# Edits to a minibinder against a Bacillus transglutaminase-like protein

The target is a transglutaminase-like superfamily protein from Bacillus, or possibly one domain of it.

Target sequence: MLKVRVQVFLLLFYIDYLLDKKGLKETCEWIKTKKRKVTQDSVKPEELYKICEIIQTACNKHFLKDKALCLHQSLVGYYILSKNGYNVNMCVGASKVNFTAHAWIEFQERVINDTPDVKEAHNVLFSI

Starting binder sequence: QKKELKKKYAQLFRLFKYLVKGKKSKKAKEIEKKFVELFDYSLKNGGDFDFEKLKKIFQSFIND

Predicted starting complex, target first:
Amino acid sequence: MLKVRVQVFLLLFYIDYLLDKKGLKETCEWIKTKKRKVTQDSVKPEELYKICEIIQTACNKHFLKDKALCLHQSLVGYYILSKNGYNVNMCVGASKVNFTAHAWIEFQERVINDTPDVKEAHNVLFSI
Amino acid sequence: QKKELKKKYAQLFRLFKYLVKGKKSKKAKEIEKKFVELFDYSLKNGGDFDFEKLKKIFQSFIND
Repeated sequence: MLKVRVQVFLLLFYIDYLLDKKGLKETCEWIKTKKRKVTQDSVKPEELYKICEIIQTACNKHFLKDKALCLHQSLVGYYILSKNGYNVNMCVGASKVNFTAHAWIEFQERVINDTPDVKEAHNVLFSI
Repeated sequence: QKKELKKKYAQLFRLFKYLVKGKKSKKAKEIEKKFVELFDYSLKNGGDFDFEKLKKIFQSFIND
């Protein structure tokens, strides 16, 4: 719990740096190099909601809170969960209605860091 | 109308900015040309984007 909050504070600065200096592809590739072997495939999605709430809360209290929106929060969550052996995907999509962009995390095909309807409301542009 | 589209699609423009960041001149110009074409289409068609072209742009650069 406290360790996750410290990880979020440090990681958010670094992910923001990578996005601004290296771009989206390089940031995603860096996170992929940190993924660990899946060890948590029997865990229920509900157990991850709390971890995602802690990440969201830490991002909302961060110095970068006004910049750390759905993309940053999803990248931070994807990093932390993938590093801890959870088999998650991060999706980036465009709204079916108005093409606005959104990012979220899925575990076992369920959205874990946002409302379930974001999956149905968007066309996926890419996932990692 | 252009200002309204920028405000409405601020997150998409921000995502596009991250997509082109770190790419060198030829690749960045290629991405920018494709995005300009999508934006021009959207201006002519009341804010509607060609989703398949948008998807191809992002997938080609994430996988590149």

All structures and effects described here are computed predictions, and no binding has been measured.

## 1. Y18M

Binder Y18, in helix 1, rests against target L19, L24 and L71 and shares a backbone hydrogen bond with L24. With Y18M, predicted binding drops relative to the starting design, which remains the current lead.

Methionine keeps the hydrogen bond and the contacts with target L19 and L71, but no longer packs against L24. A flexible chain probably covers this leucine cluster less well than a broad ring.

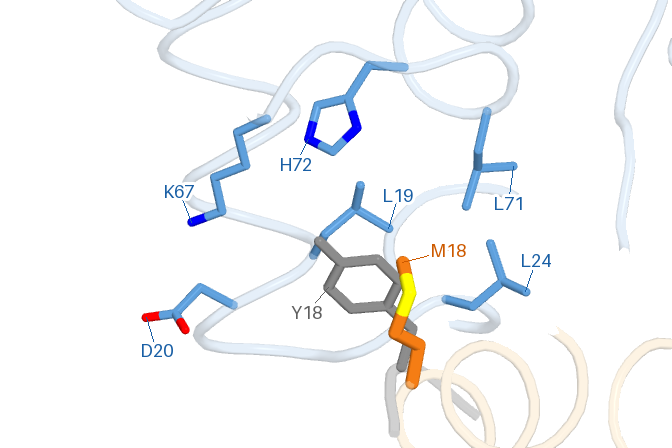
Y18M beside target L19, L24 and L71, with the old side chain in gray, the new one in orange and target residues in blue. In every panel, a dashed line is a polar contact in that particular model; the text counts only contacts that most of the models share.

## 2. F49Y

Binder F49 lies in the loop before helix 3 and touches target F99. The F49Y variant should bind more tightly than the current lead, and it takes that place.

Tyrosine retains F99, adds target A94, S95 and N98, and hydrogen-bonds to the S95 backbone. Binder L38 and S42 also meet F99. The added hydroxyl likely anchors the ring to an exposed backbone group, something phenylalanine cannot do.

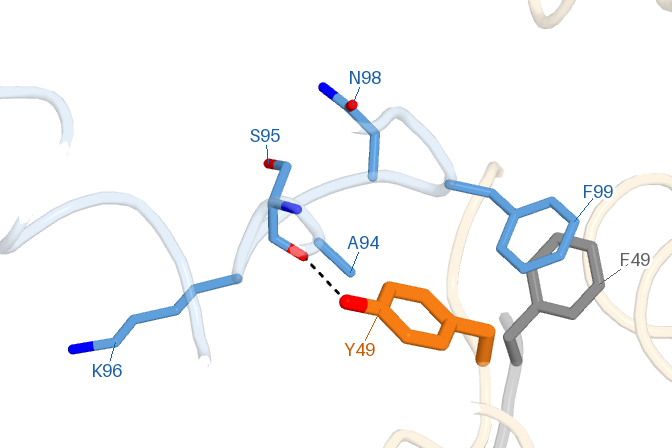
F49Y with target A94, S95, N98 and F99.

## 3. Y9F and S42D

Binder Y9, in helix 1, contacts target F99 and T100, while S42, in helix 2, lies against F99. For the pair, the predicted binding verdict is strongly unfavorable, and neither edit is kept.

Both new residues still touch F99, but position 9 loses T100, and the backbone hydrogen bond between binder G47 and F99 disappears. A charged aspartate may be poorly suited to lying beside an aromatic ring, though the two edits cannot be judged separately.

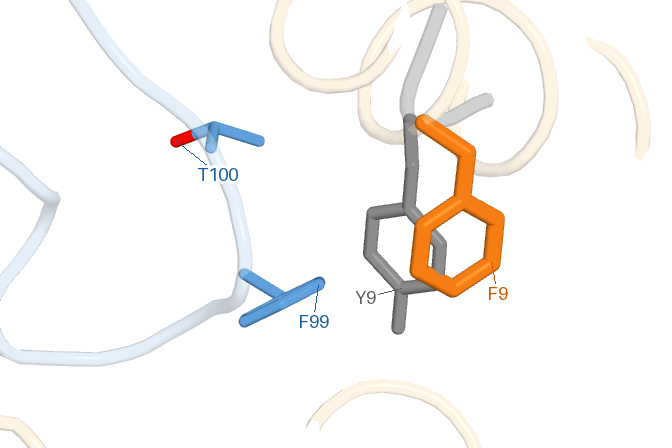
Y9F with target F99 and T100.

## 4. Y18F and S42N

In the current lead, binder Y18 meets target L19, L24, L71 and H72, and S42 meets F99. After these edits, modelled binding is reduced, so both are discarded.

Phenylalanine keeps the backbone bond to target L24 but, like methionine, loses the packing against it. Asparagine stays on F99, yet binder G47 again loses its hydrogen bond there. Either change could account for the decline.

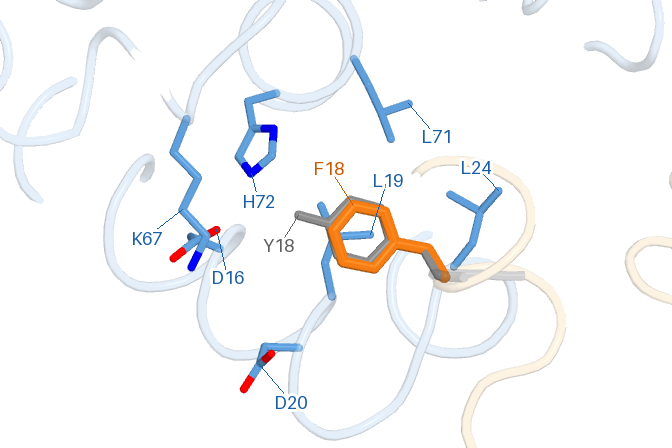
Y18F with target L19, L24, L71 and H72.

## 5. D40K

Binder D40, in helix 2, has no stable contact with the target. The D40K variant is predicted to be about as good a binder as the current lead, which stands.

Lysine makes no lasting contact either. The charge reversal probably matters little because this side chain lies outside the interface.

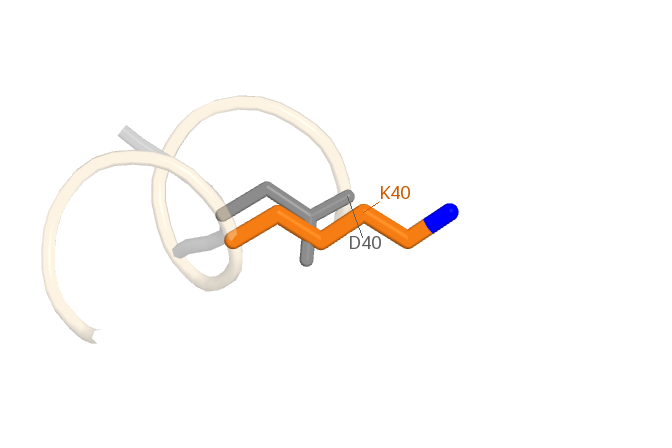
D40K, with no target residue close enough to be drawn.

## 6. Q11L and F39L

Binder Q11, in helix 1, only grazes target C70 and A101, while F39, in helix 2, leans on F99. The computed verdict is a roughly equivalent binder, and the edits are not adopted.

Leucine 11 reaches target L71, A101 and H102, and leucine 39 preserves the F99 contact. The added contacts bring no net benefit. Both edits may be neutral, or a gain at one position may offset a loss at the other.

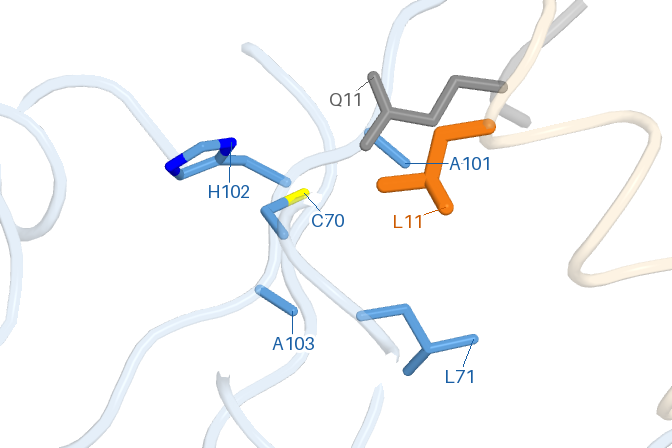
Q11L with target C70, L71, A101 and H102.

## 7. S42G

Binder S42 sits against target F99 and is edited alone here. With glycine in its place, predicted binding falls, and serine is retained.

Glycine makes only marginal contact with F99. Binder F35 and L38 also lose that ring, and G47 loses its backbone bond to it. Serine may help shape the surrounding pocket, and the flexibility of glycine could also loosen helix 2.

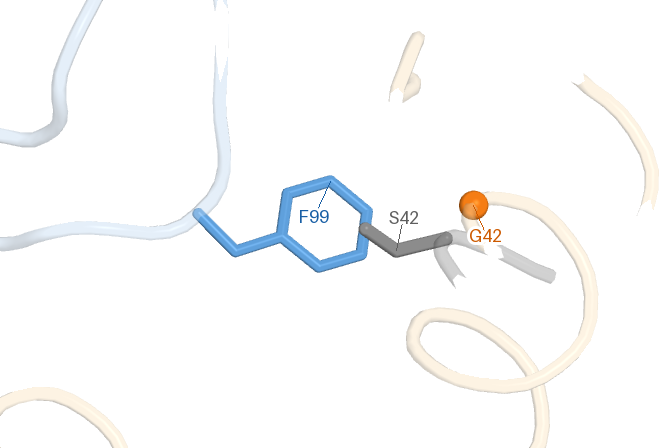
S42G with target F99.

## 8. K55F

Binder K55, in helix 3, just brushes target V124 and L125. The K55F variant should bind far less tightly than the current lead and is set aside.

Phenylalanine settles against target N123, V124 and L125, and a few contacts form elsewhere. However, binder L15 loses target L71, Y49 loses A94, and G47 loses its bond to F99. The bulky ring may shift the binder out of its best fit, although the contacts do not readily explain so large a decline.

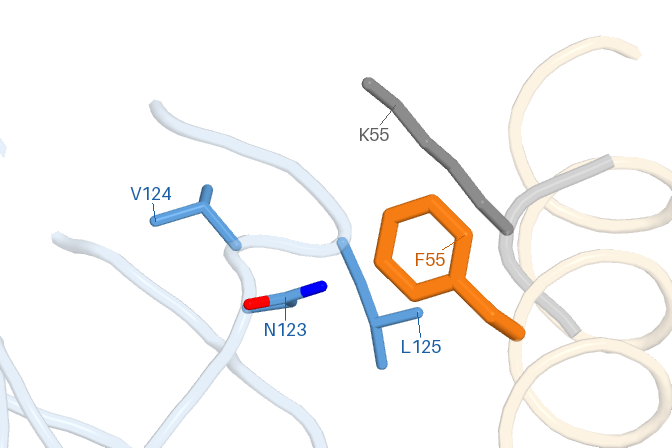
K55F with target N123, V124 and L125.

## 9. L38S and Y49H

Binder L38, in helix 2, touches target F99. Y49 spans target A94, S95, N98 and F99 and bonds to the S95 backbone. The modelled verdict on binding is sharply unfavorable, leaving the current lead unchanged.

Serine 38 has no steady contact, and histidine 49 keeps only F99. Binder F35 and S42 lose F99 too, as does the G47 hydrogen bond. Shrinking both side chains probably opens the pocket around that ring, but the share of each edit is unknown.

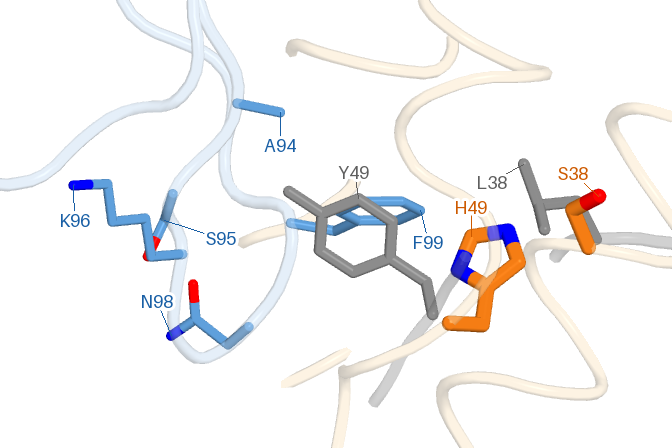
Y49H and L38S with target A94, S95, N98 and F99.

## 10. L12V

Binder L12, in helix 1, lies against target F99 and A101. After L12V, predicted binding is essentially unchanged, and leucine stays.

Valine holds both contacts, suggesting that a smaller nonpolar side chain is enough to cover this spot.

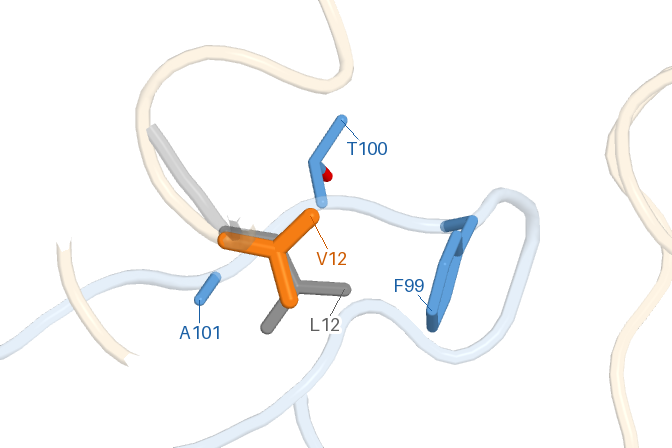
L12V with target F99, T100 and A101.

## 11. F58L and F61P

In helix 3, binder F58 covers target L125 and F126, while F61 lightly touches K25. This variant is predicted to be a worse binder than the current lead and is dropped.

Leucine 58 keeps L125 but loses F126, and proline 61 remains marginal to K25. Binder L15 also loses target L71. Both the missing aromatic contact and the tendency of proline to disrupt helices are plausible causes.

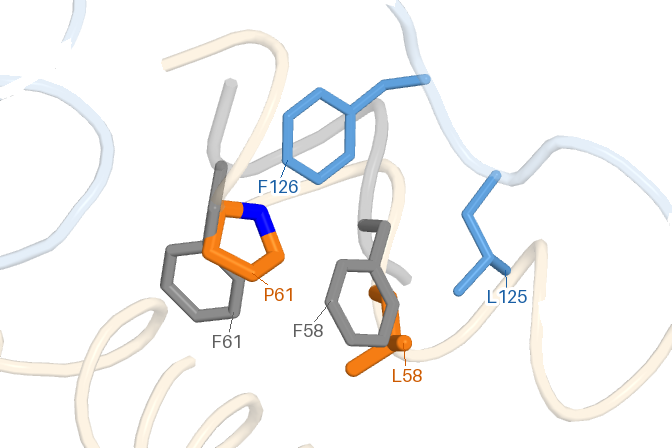
F58L and F61P with target L125 and F126.

## 12. L12I and R14I

Binder L12 contacts target F99 and A101, and R14, also in helix 1, has only a faint contact with K67. The predicted result is a comparable binder, so the current lead is retained.

Isoleucine 12 adds target T100, while isoleucine 14 has no steady partner. Position 12 again appears tolerant of nonpolar replacements, and the arginine seems to contribute little.

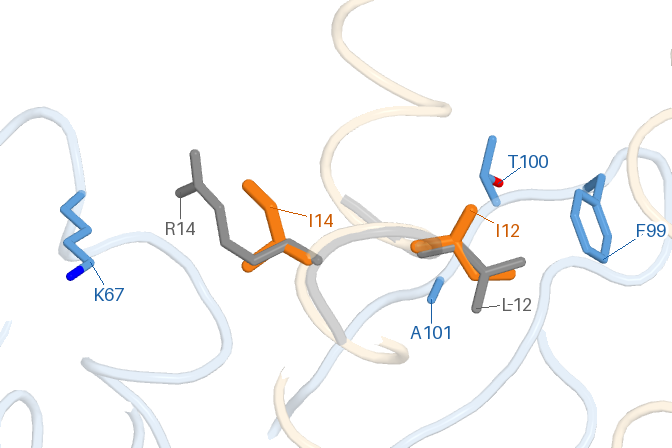
L12I and R14I with target K67, F99, T100 and A101.

## 13. L19A and F51L

Binder L19, in helix 1, skims target L24. F51, in helix 3, lies across target A94, N123, V124 and L125. Given both edits, computed binding declines, and neither is carried forward.

Alanine 19 still grazes L24, but leucine 51 retains only N123. A new hydrogen bond from binder Y49 to the target A94 backbone does not compensate. Reduced coverage of the target strands is the likelier cause, though L19A may contribute.

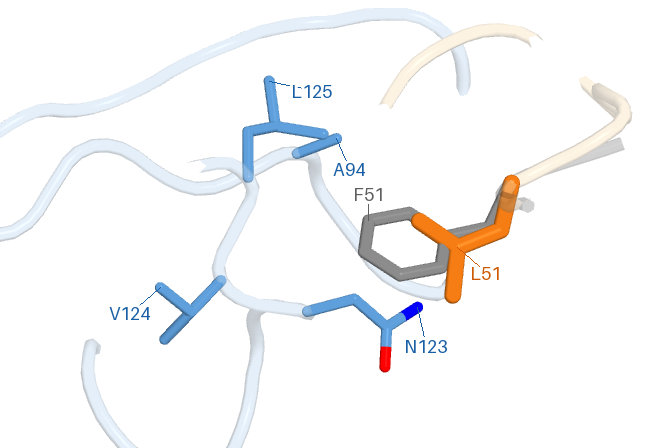
F51L with target A94, N123, V124 and L125.

## 14. L12M and I62L

Binder L12 touches target F99 and A101, while I62, in helix 3, touches L24 and F126. The variant should bind more tightly than the current lead and replaces it.

Methionine 12 adds target T100. Leucine 62 keeps F126, trades L24 for K25, and hydrogen-bonds to K25 through its own backbone. Binder L15 loses target L71, and Q59 loses a bond to the L125 backbone. The new side chains may fit more comfortably, but neither can be credited alone, and isoleucine 12 also reached T100 without a net gain.

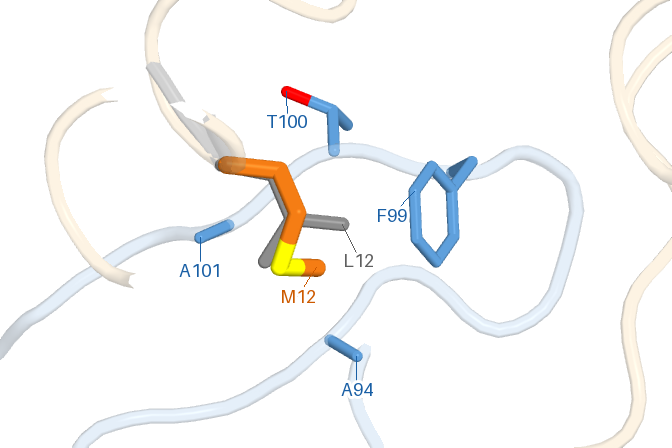
L12M with target A94, F99, T100 and A101.

## 15. I31L and L54A

Binder I31, in helix 2, has no persistent target contact, and L54, in helix 3, meets target F99 and L125. The predicted binding verdict is favorable, and this design becomes the current lead.

Leucine 31 remains off the interface, and alanine 54 keeps only F99. Binder S42 now hydrogen-bonds to the F99 backbone, Y9 meets target T100, and Q11 meets L69, while L62 loses its bond to K25. Less bulk at position 54 may let F99 settle better, or leucine 31 may steady its helix. The design does not distinguish these possibilities.

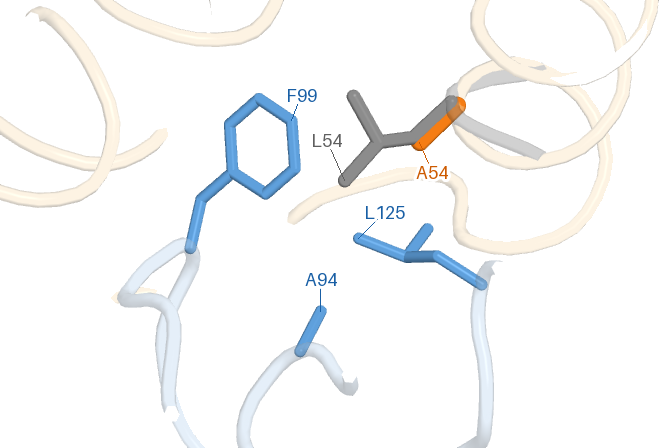
L54A with target A94, F99 and L125.

## 16. L15I and S42A

Binder L15, in helix 1, contacts target L71 and V92. S42 touches F99 and bonds to its backbone. After the two edits, modelled binding is weaker, and both are declined.

Isoleucine retains both partners. Alanine stays on F99 but has no hydroxyl for the hydrogen bond, although binder G47 regains its own bond there. Binder A54 loses F99, and L62 loses target L24. A preference for serine would fit the other edits at position 42, but L15I could share responsibility.

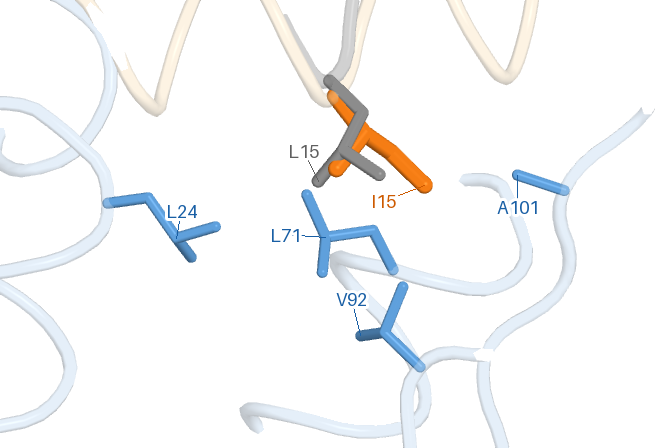
L15I with target L24, L71, V92 and A101.

## 17. Q11A and L38A

Binder Q11 rests on target L69, and L38 on F99. This variant is predicted to be a much worse binder than the current lead and is not kept.

Alanine 11 only brushes target A101, and alanine 38 has no stable contact. Binder M12 trades target T100 for A94 and L125, F35 loses F99, and S42 loses its hydrogen bond. The resemblance to design 9 suggests that position 38 needs bulk to support the pocket, though neither design tests it alone.

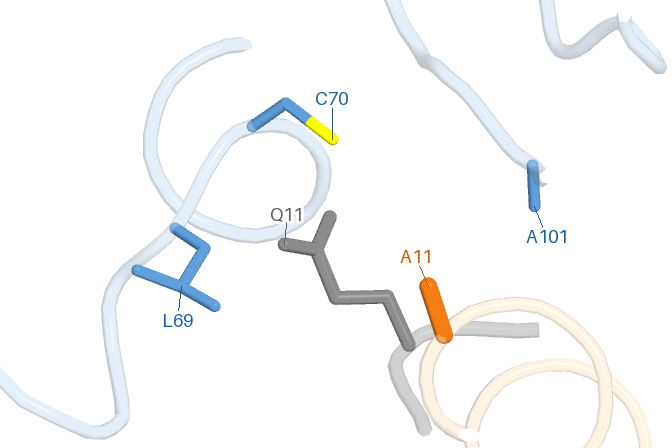
Q11A with target L69, C70 and A101.

## What the predictions favor

The best design overall is design 15, which carries L12M, I31L, F49Y, L54A and I62L. It is predicted to bind far better than the starting design, with a confidently modelled interface.

Final binder sequence: QKKELKKKYAQMFRLFKYLVKGKKSKKAKELEKKFVELFDYSLKNGGDYDFEKAKKIFQSFLND

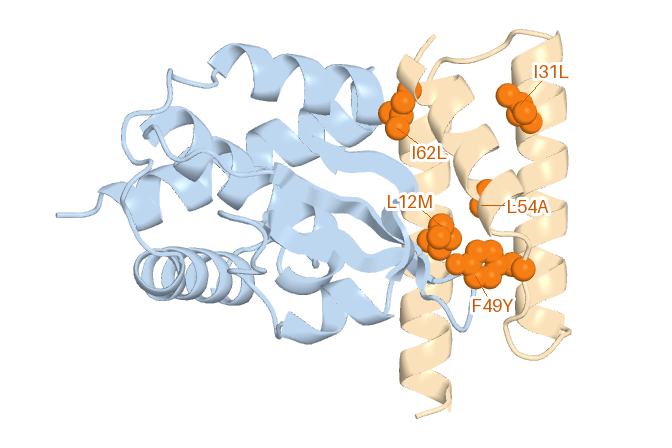
The final complex, with the target in pale blue, the binder in pale orange and side chains that differ from the start as orange spheres.

The predictions favor a close, mostly nonpolar pocket around target F99, formed by binder Y9, M12, F35, L38, F39, S42, Y49 and A54. Tyrosine at 49, which bonds to the target S95 backbone, is the only gain traced to a single edit. Serine is preferred at 42, where designs with glycine, alanine, asparagine or aspartate all fare worse. Position 38 appears to need a large hydrophobic side chain, whereas 12 accepts several nonpolar residues and 54 can be small.

Two further patches carry the interface. Binder Y18 covers target L19, L24, L71 and H72, with L15 alongside on L71 and V92, and tyrosine at 18 is favored over methionine. In helix 3, the rings of binder F51 and F58 cover target A94 and N123 through F126, while L62 reaches L24, K25 and F126. Designs that replace either ring with leucine do worse, though each carries a second edit.

The predictions argue against shrinking these aromatic anchors, hollowing out the F99 pocket or placing phenylalanine at binder position 55, and they give reason for caution with proline in helix 3. Binder positions 14 and 40 appear to matter little. Added contacts offer no assurance of better predicted binding, particularly when existing ones are lost in exchange.